# Shaping a minibinder against ketol-acid reductoisomerase

The binder covered a largely nonpolar patch of loops and strands, bordered by the target's N-terminus and a partly charged helix. That surface belongs to the N-terminal Rossmann domain of Geobacillus ketol-acid reductoisomerase.

Target sequence: AKVYYNGDANEKYLQSKTVAIIGYGSQGHAHAQNLRDSGVNVIVGLRKGKSWEQAEKDGFAVYSVREATKQADIVMVLLPDEKQPNVYKEEIEPELQPGNALVFAHGFNIHFNQIVPPEHVDVFLVAPKGPGHLVRRTYTEGAGVPALIAVYQDVTGEAKQTALAYAKAIGATRAGVLET

Starting binder, 67 residues: DASEEIREMLRFMALMYKAARENGDTRFGKKKKPYIKAWAEFYGFDDEEEAELYRELKRLIKEVERQ

The binder's first helix laid Phe12 and Met16 against target Pro146 and Leu178, while its second set Trp39 and Phe42 against target Pro131 and Leu134. All structures and binding outcomes here were computed, not measured. Each mutant was compared with the baseline, the best binder up to that point.

## 1. Positions 35 and 41

Changing tyrosine 35 to phenylalanine and glutamate 41 to aspartate, both in helix 2, ranked higher and set a new baseline. Phe35 gave up a hydrogen bond to the target's Lys129 backbone but stayed against Val145 and Pro146. Asp41 lost the salt bridge to target Arg137. Neither polar link seemed essential.

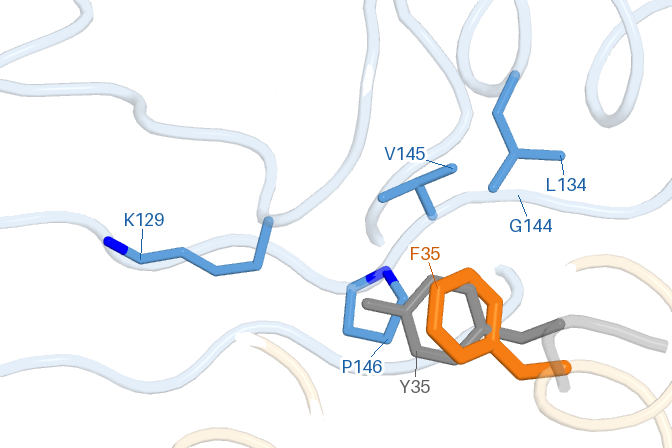
Tyrosine 35 (gray) to phenylalanine (orange), with target Lys129, Val145 and Pro146 (blue). In every panel, a dashed line is a polar contact in that particular model; the discussion ignores those that don't recur across predictions.

## 2. Positions 8, 16 and 43

Glutamate 8 to lysine, methionine 16 to valine and tyrosine 43 to isoleucine came out far behind in the prediction. The binder could not be placed reliably. Glu8 had paired with target Lys129, and Met16 had spanned target Val3, Pro146 and Gly176 through Leu178, so charge reversal and shortening were both plausible causes.

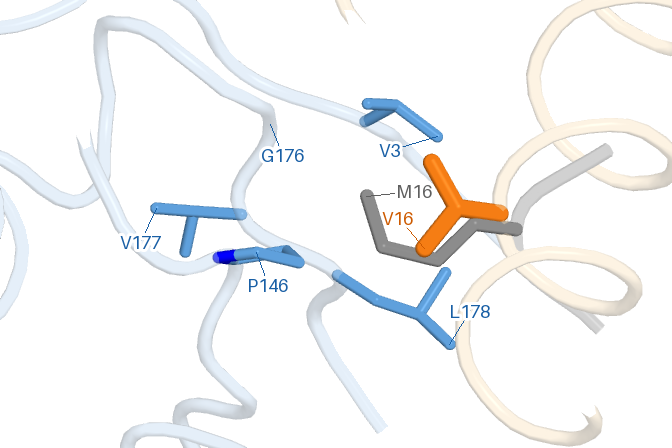
Methionine 16 to valine, with target Val3, Pro146 and Leu178.

## 3. Positions 8 and 27

Glutamate 8 to lysine with arginine 27 to asparagine ranked lower. In the binder's loop, Asn27 still touched target Tyr5, but Lys8 lost the salt bridge to target Lys129, perhaps the costlier change.

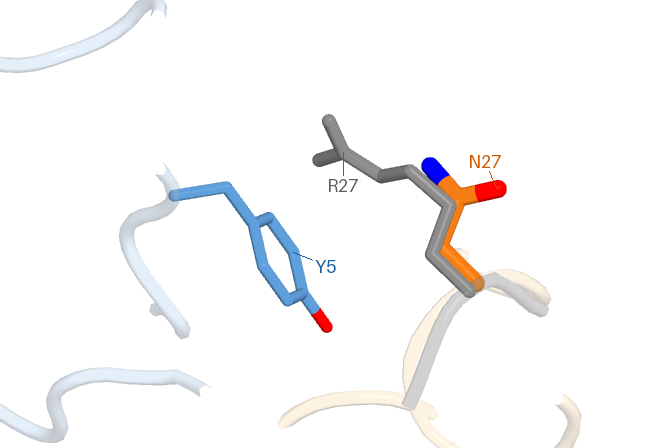
Arginine 27 to asparagine, with target Tyr5.

## 4. Positions 19, 35 and 38

Alanine 19 to glutamate, phenylalanine 35 to valine and alanine 38 to tyrosine ranked about level, so the baseline stayed. The smaller Val35 lost target Val145, while Glu19 reached target Leu178 and Tyr38 covered target Thr138, Glu141 and Ala143. Gains and losses may have cancelled.

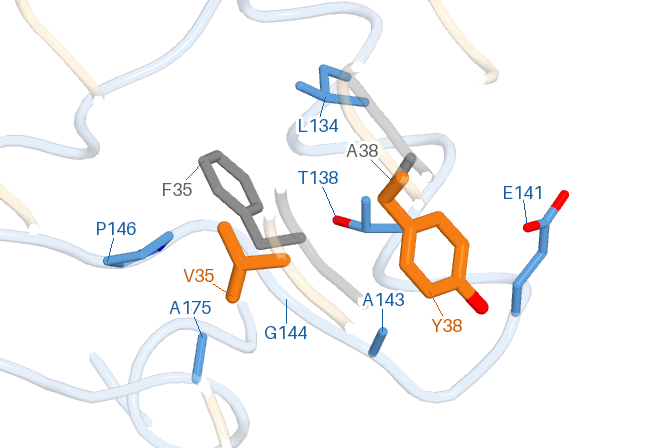
Phenylalanine 35 to valine and alanine 38 to tyrosine, with target Thr138, Glu141 and Pro146.

## 5. Positions 31, 32 and 33

Lysine 31 to proline, lysine 32 to methionine and lysine 33 to arginine gave a better predicted binder, and all were kept. Pro31 lost a hydrogen bond to the target's Arg174 backbone but still met Tyr5 and Ala175. Met32 gained nonpolar contact with target Pro146 and Ala175, while Arg33 found no steady partner. The added packing, or proline's rigidity early in helix 2, may have helped.

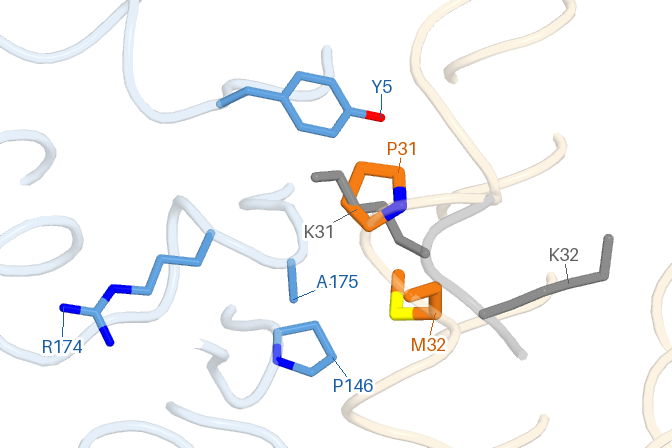
Lysine 31 to proline and lysine 32 to methionine, with target Tyr5, Pro146 and Ala175.

## 6. Positions 23, 32 and 34

With asparagine 23 to tyrosine, methionine 32 to tyrosine and proline 34 to tryptophan, the mutant was far less likely to bind, by the model. Trp34 reached target Thr138 and Glu141, but Tyr32 left the surface, and hydrogen bonds to target Ala1 and Tyr5 disappeared. The bulky rings probably disturbed the fit at the target's N-terminus.

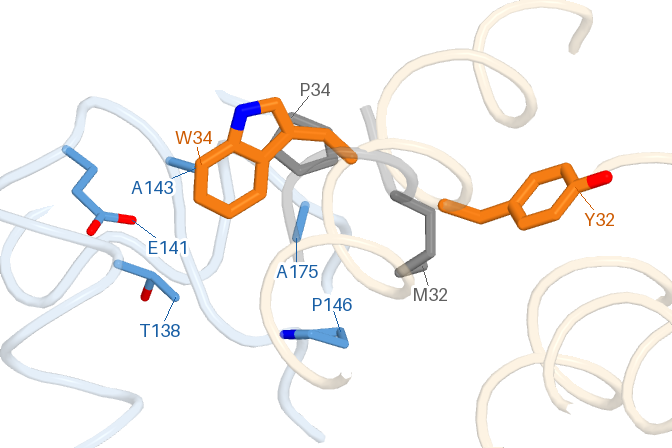
Proline 34 to tryptophan and methionine 32 to tyrosine, with target Glu141, Ala143 and Pro146.

## 7. Positions 34, 38 and 49

Proline 34 to arginine, alanine 38 to aspartate and glutamate 49 to glutamine came out ahead in the prediction and became the baseline. Arg34 stayed on target Ala143, Asp38 settled against target Thr138 despite the like charge of nearby Glu141, and Gln49 lay off the interface. Salt bridges were lost elsewhere, so contacts explained the gain poorly. Removing a proline from within helix 2 may have steadied it.

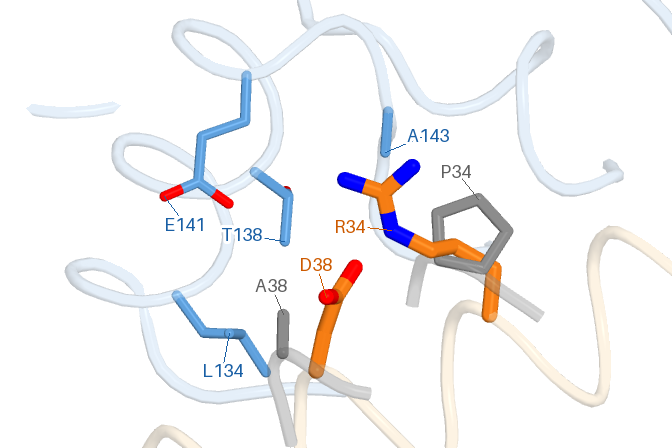
Alanine 38 to aspartate and proline 34 to arginine, with target Thr138, Glu141 and Ala143.

## 8. Positions 3, 31 and 34

Serine 3 to glutamate, proline 31 to lysine and arginine 34 to lysine ranked slightly lower. Lys31 traded packing on target Ala175 for a hydrogen bond to the Arg174 backbone, Lys34 only grazed target Ala143, and binder Glu3 remained unengaged. The bond apparently did not repay the looser packing.

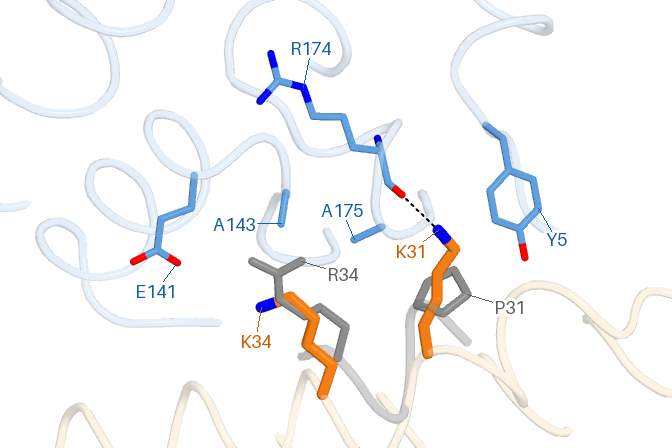
Proline 31 and arginine 34 to lysine, with target Ala143, Arg174 and Ala175.

## 9. Positions 19, 31 and 38

Alanine 19 to valine, proline 31 to leucine and aspartate 38 to glutamine made a poorer predicted binder. Val19 added target Lys2 and Leu178, and Gln38 removed the like charge beside target Glu141, but Leu31 merely brushed target Ala175. Losing proline may have outweighed the rest.

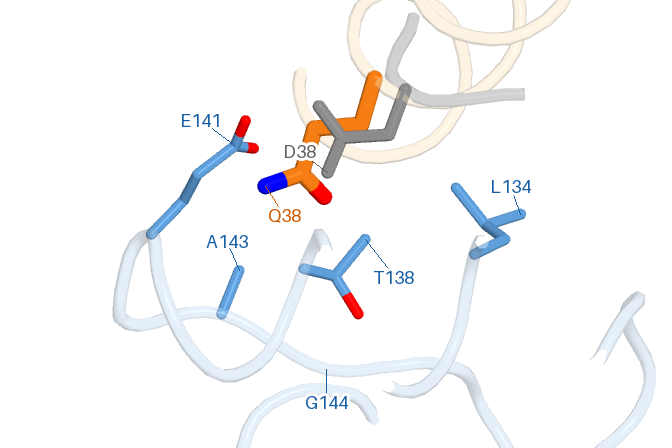
Aspartate 38 to glutamine, with target Thr138 and Glu141.

## 10. Positions 13, 16 and 42

The replacements methionine 13 to asparagine, methionine 16 to isoleucine and phenylalanine 42 to tyrosine fell behind in the prediction. Position 13 remained marginal, Ile16 lost target Val3, Val177 and Leu178, and Tyr42 lost target His133. Branched isoleucine seemingly lacked methionine's flexible reach.

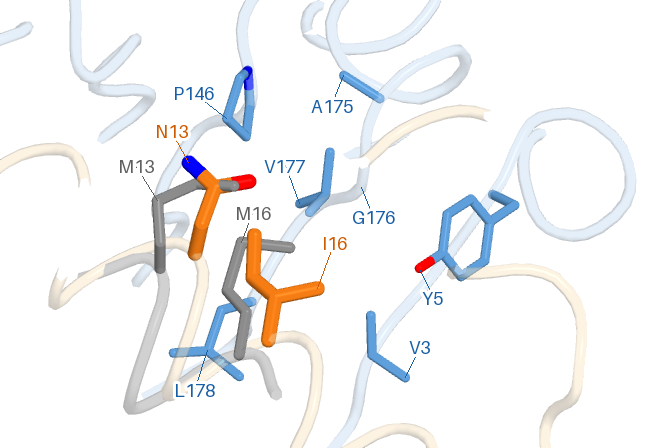
Methionine 16 to isoleucine and methionine 13 to asparagine, with target Val3, Pro146 and Leu178.

## 11. Positions 16, 19 and 42

Methionine 16 to isoleucine, alanine 19 to glutamine and phenylalanine 42 to methionine ranked far lower. Ile16 lost target Pro146 and Val177, and Met42 lost target Pro131. A new hydrogen bond from Gln19 to the target's Ala1 backbone apparently could not offset thinner packing on both helices.

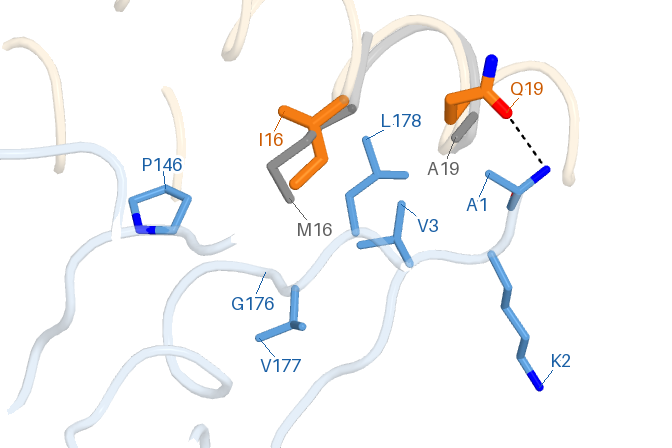
Methionine 16 to isoleucine and alanine 19 to glutamine, with target Ala1, Pro146 and Leu178.

## 12. Positions 8 and 34

Glutamate 8 to phenylalanine plus arginine 34 to tryptophan made binding far less likely, by the model. Phe8 met target Lys129 and Trp34 kept target Ala143, but binder Phe12 and Met16 both shed contacts. Large rings at the rim may have displaced the central side chains.

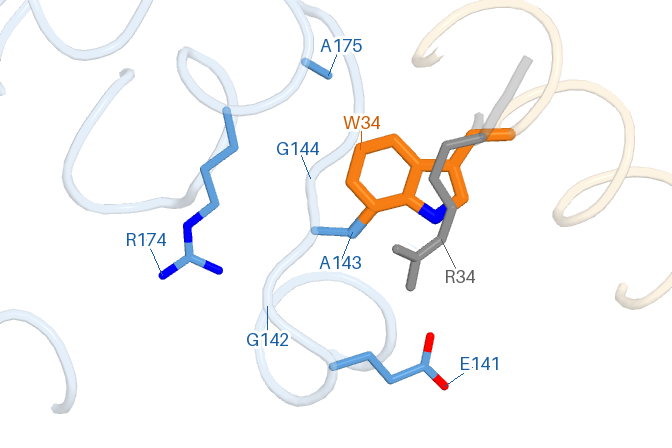
Arginine 34 to tryptophan, with target Glu141 and Ala143.

## 13. Positions 19 and 37

Alanine 19 to valine with lysine 37 to arginine left the ranking essentially unchanged and was not kept. Val19 again added target Lys2 and Leu178, while Arg37 made no lasting contact. Valine thus looked tolerated, implicating the other replacements in mutant 9.

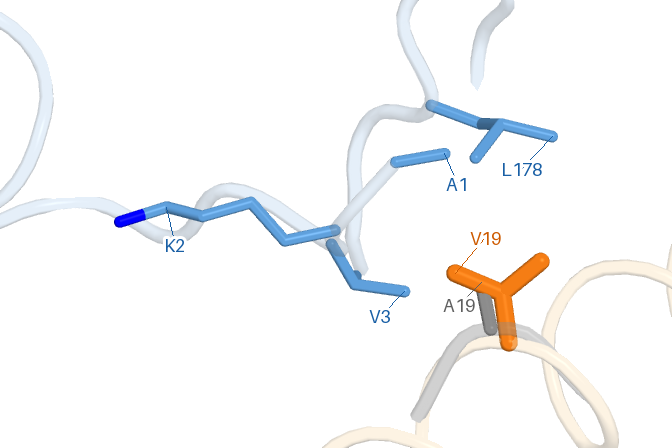
Alanine 19 to valine, with target Ala1, Lys2 and Leu178.

## 14. Positions 19, 27 and 28

Alanine 19 to methionine, arginine 27 to tryptophan and phenylalanine 28 to leucine produced a much poorer predicted binder. Met19 shifted from target Ala1 to Leu178. Trp27 and Leu28 both touched target Tyr5, but position 28's backbone hydrogen bond to it was gone, suggesting a less exact fit.

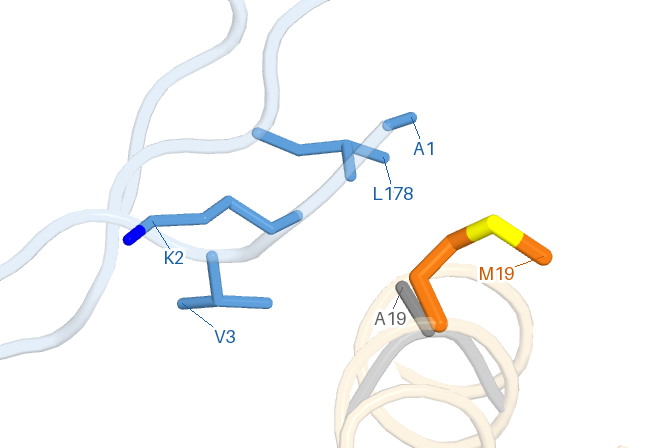
Alanine 19 to methionine, with target Ala1 and Leu178.

## 15. Positions 21, 31 and 38

Arginine 21 to lysine, proline 31 to leucine and aspartate 38 to tyrosine ranked lower. Lys21 stayed off the interface, Leu31 met target Tyr5 and Ala175, and Tyr38 spread along the target helix, hydrogen bonding to Glu141. Binder Arg27 and Arg34 lost their packing, however, which may have outweighed those additions.

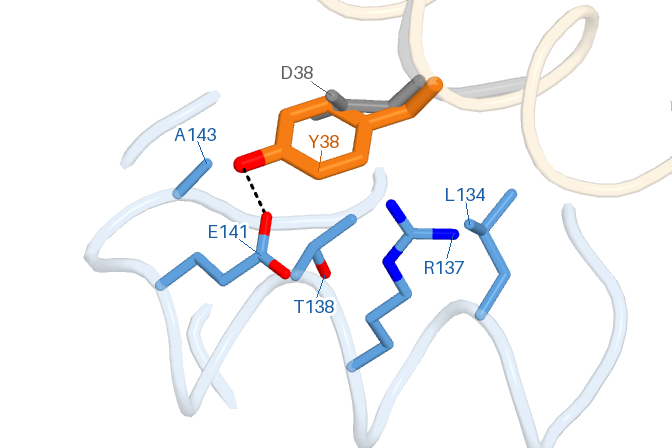
Aspartate 38 to tyrosine, with target Leu134, Thr138 and Glu141.

## 16. Positions 12, 20 and 35

Phenylalanine 12 to methionine, alanine 20 to methionine and phenylalanine 35 to tyrosine came out far behind in the prediction. No dependable binding arrangement emerged. Phe12 had bridged target Lys129, Pro146, Ala147, Leu148 and Leu178, making the loss of its ring a likely but unproven cause.

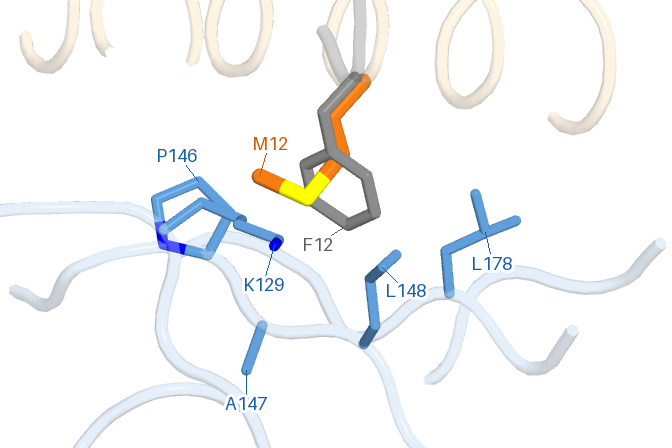
Phenylalanine 12 to methionine, with target Lys129, Pro146 and Leu148.

## What the predictions favored

Mutant 7 was the best overall, ranking far above the start and carrying the replacements from mutants 1, 5 and 7.

Final sequence: DASEEIREMLRFMALMYKAARENGDTRFGKPMRRFIKDWADFYGFDDEQEAELYRELKRLIKEVERQ

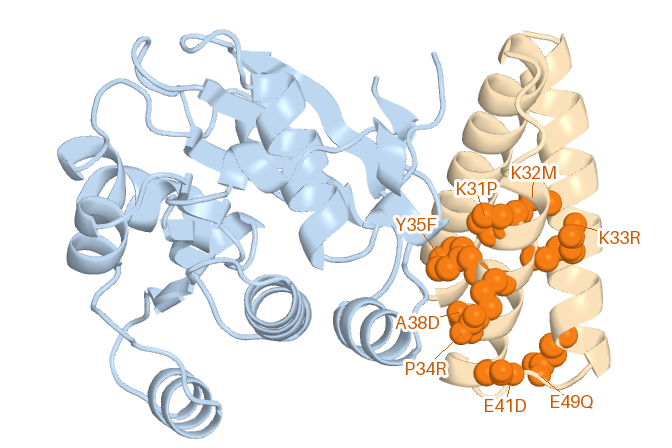
The final complex, with the target pale blue, the binder pale orange and replaced side chains as orange spheres.

The predictions favored a nonpolar core on the binder: aromatic Phe12 and flexible Met16 around target Pro146 and Leu178, Phe35 on target Val145 and Pro146, and the Trp39 and Phe42 rings on target Pro131 and Leu134. At the edge, binder Asn23 hydrogen bonded to target Ala1, and Asp25 and the Phe28 backbone to target Tyr5. Helix 2 fared best with Pro31, Arg34 and Asp38, although no replacement was tested alone.

The model disfavored mutants with branched residues at binder position 16, lysine at 8, tryptophan at 34, or replacements of Phe12, Phe28 or Phe42. Extra contacts at the rim did not rescue designs that loosened the core or lost the hydrogen bonds to the target's N-terminal stretch.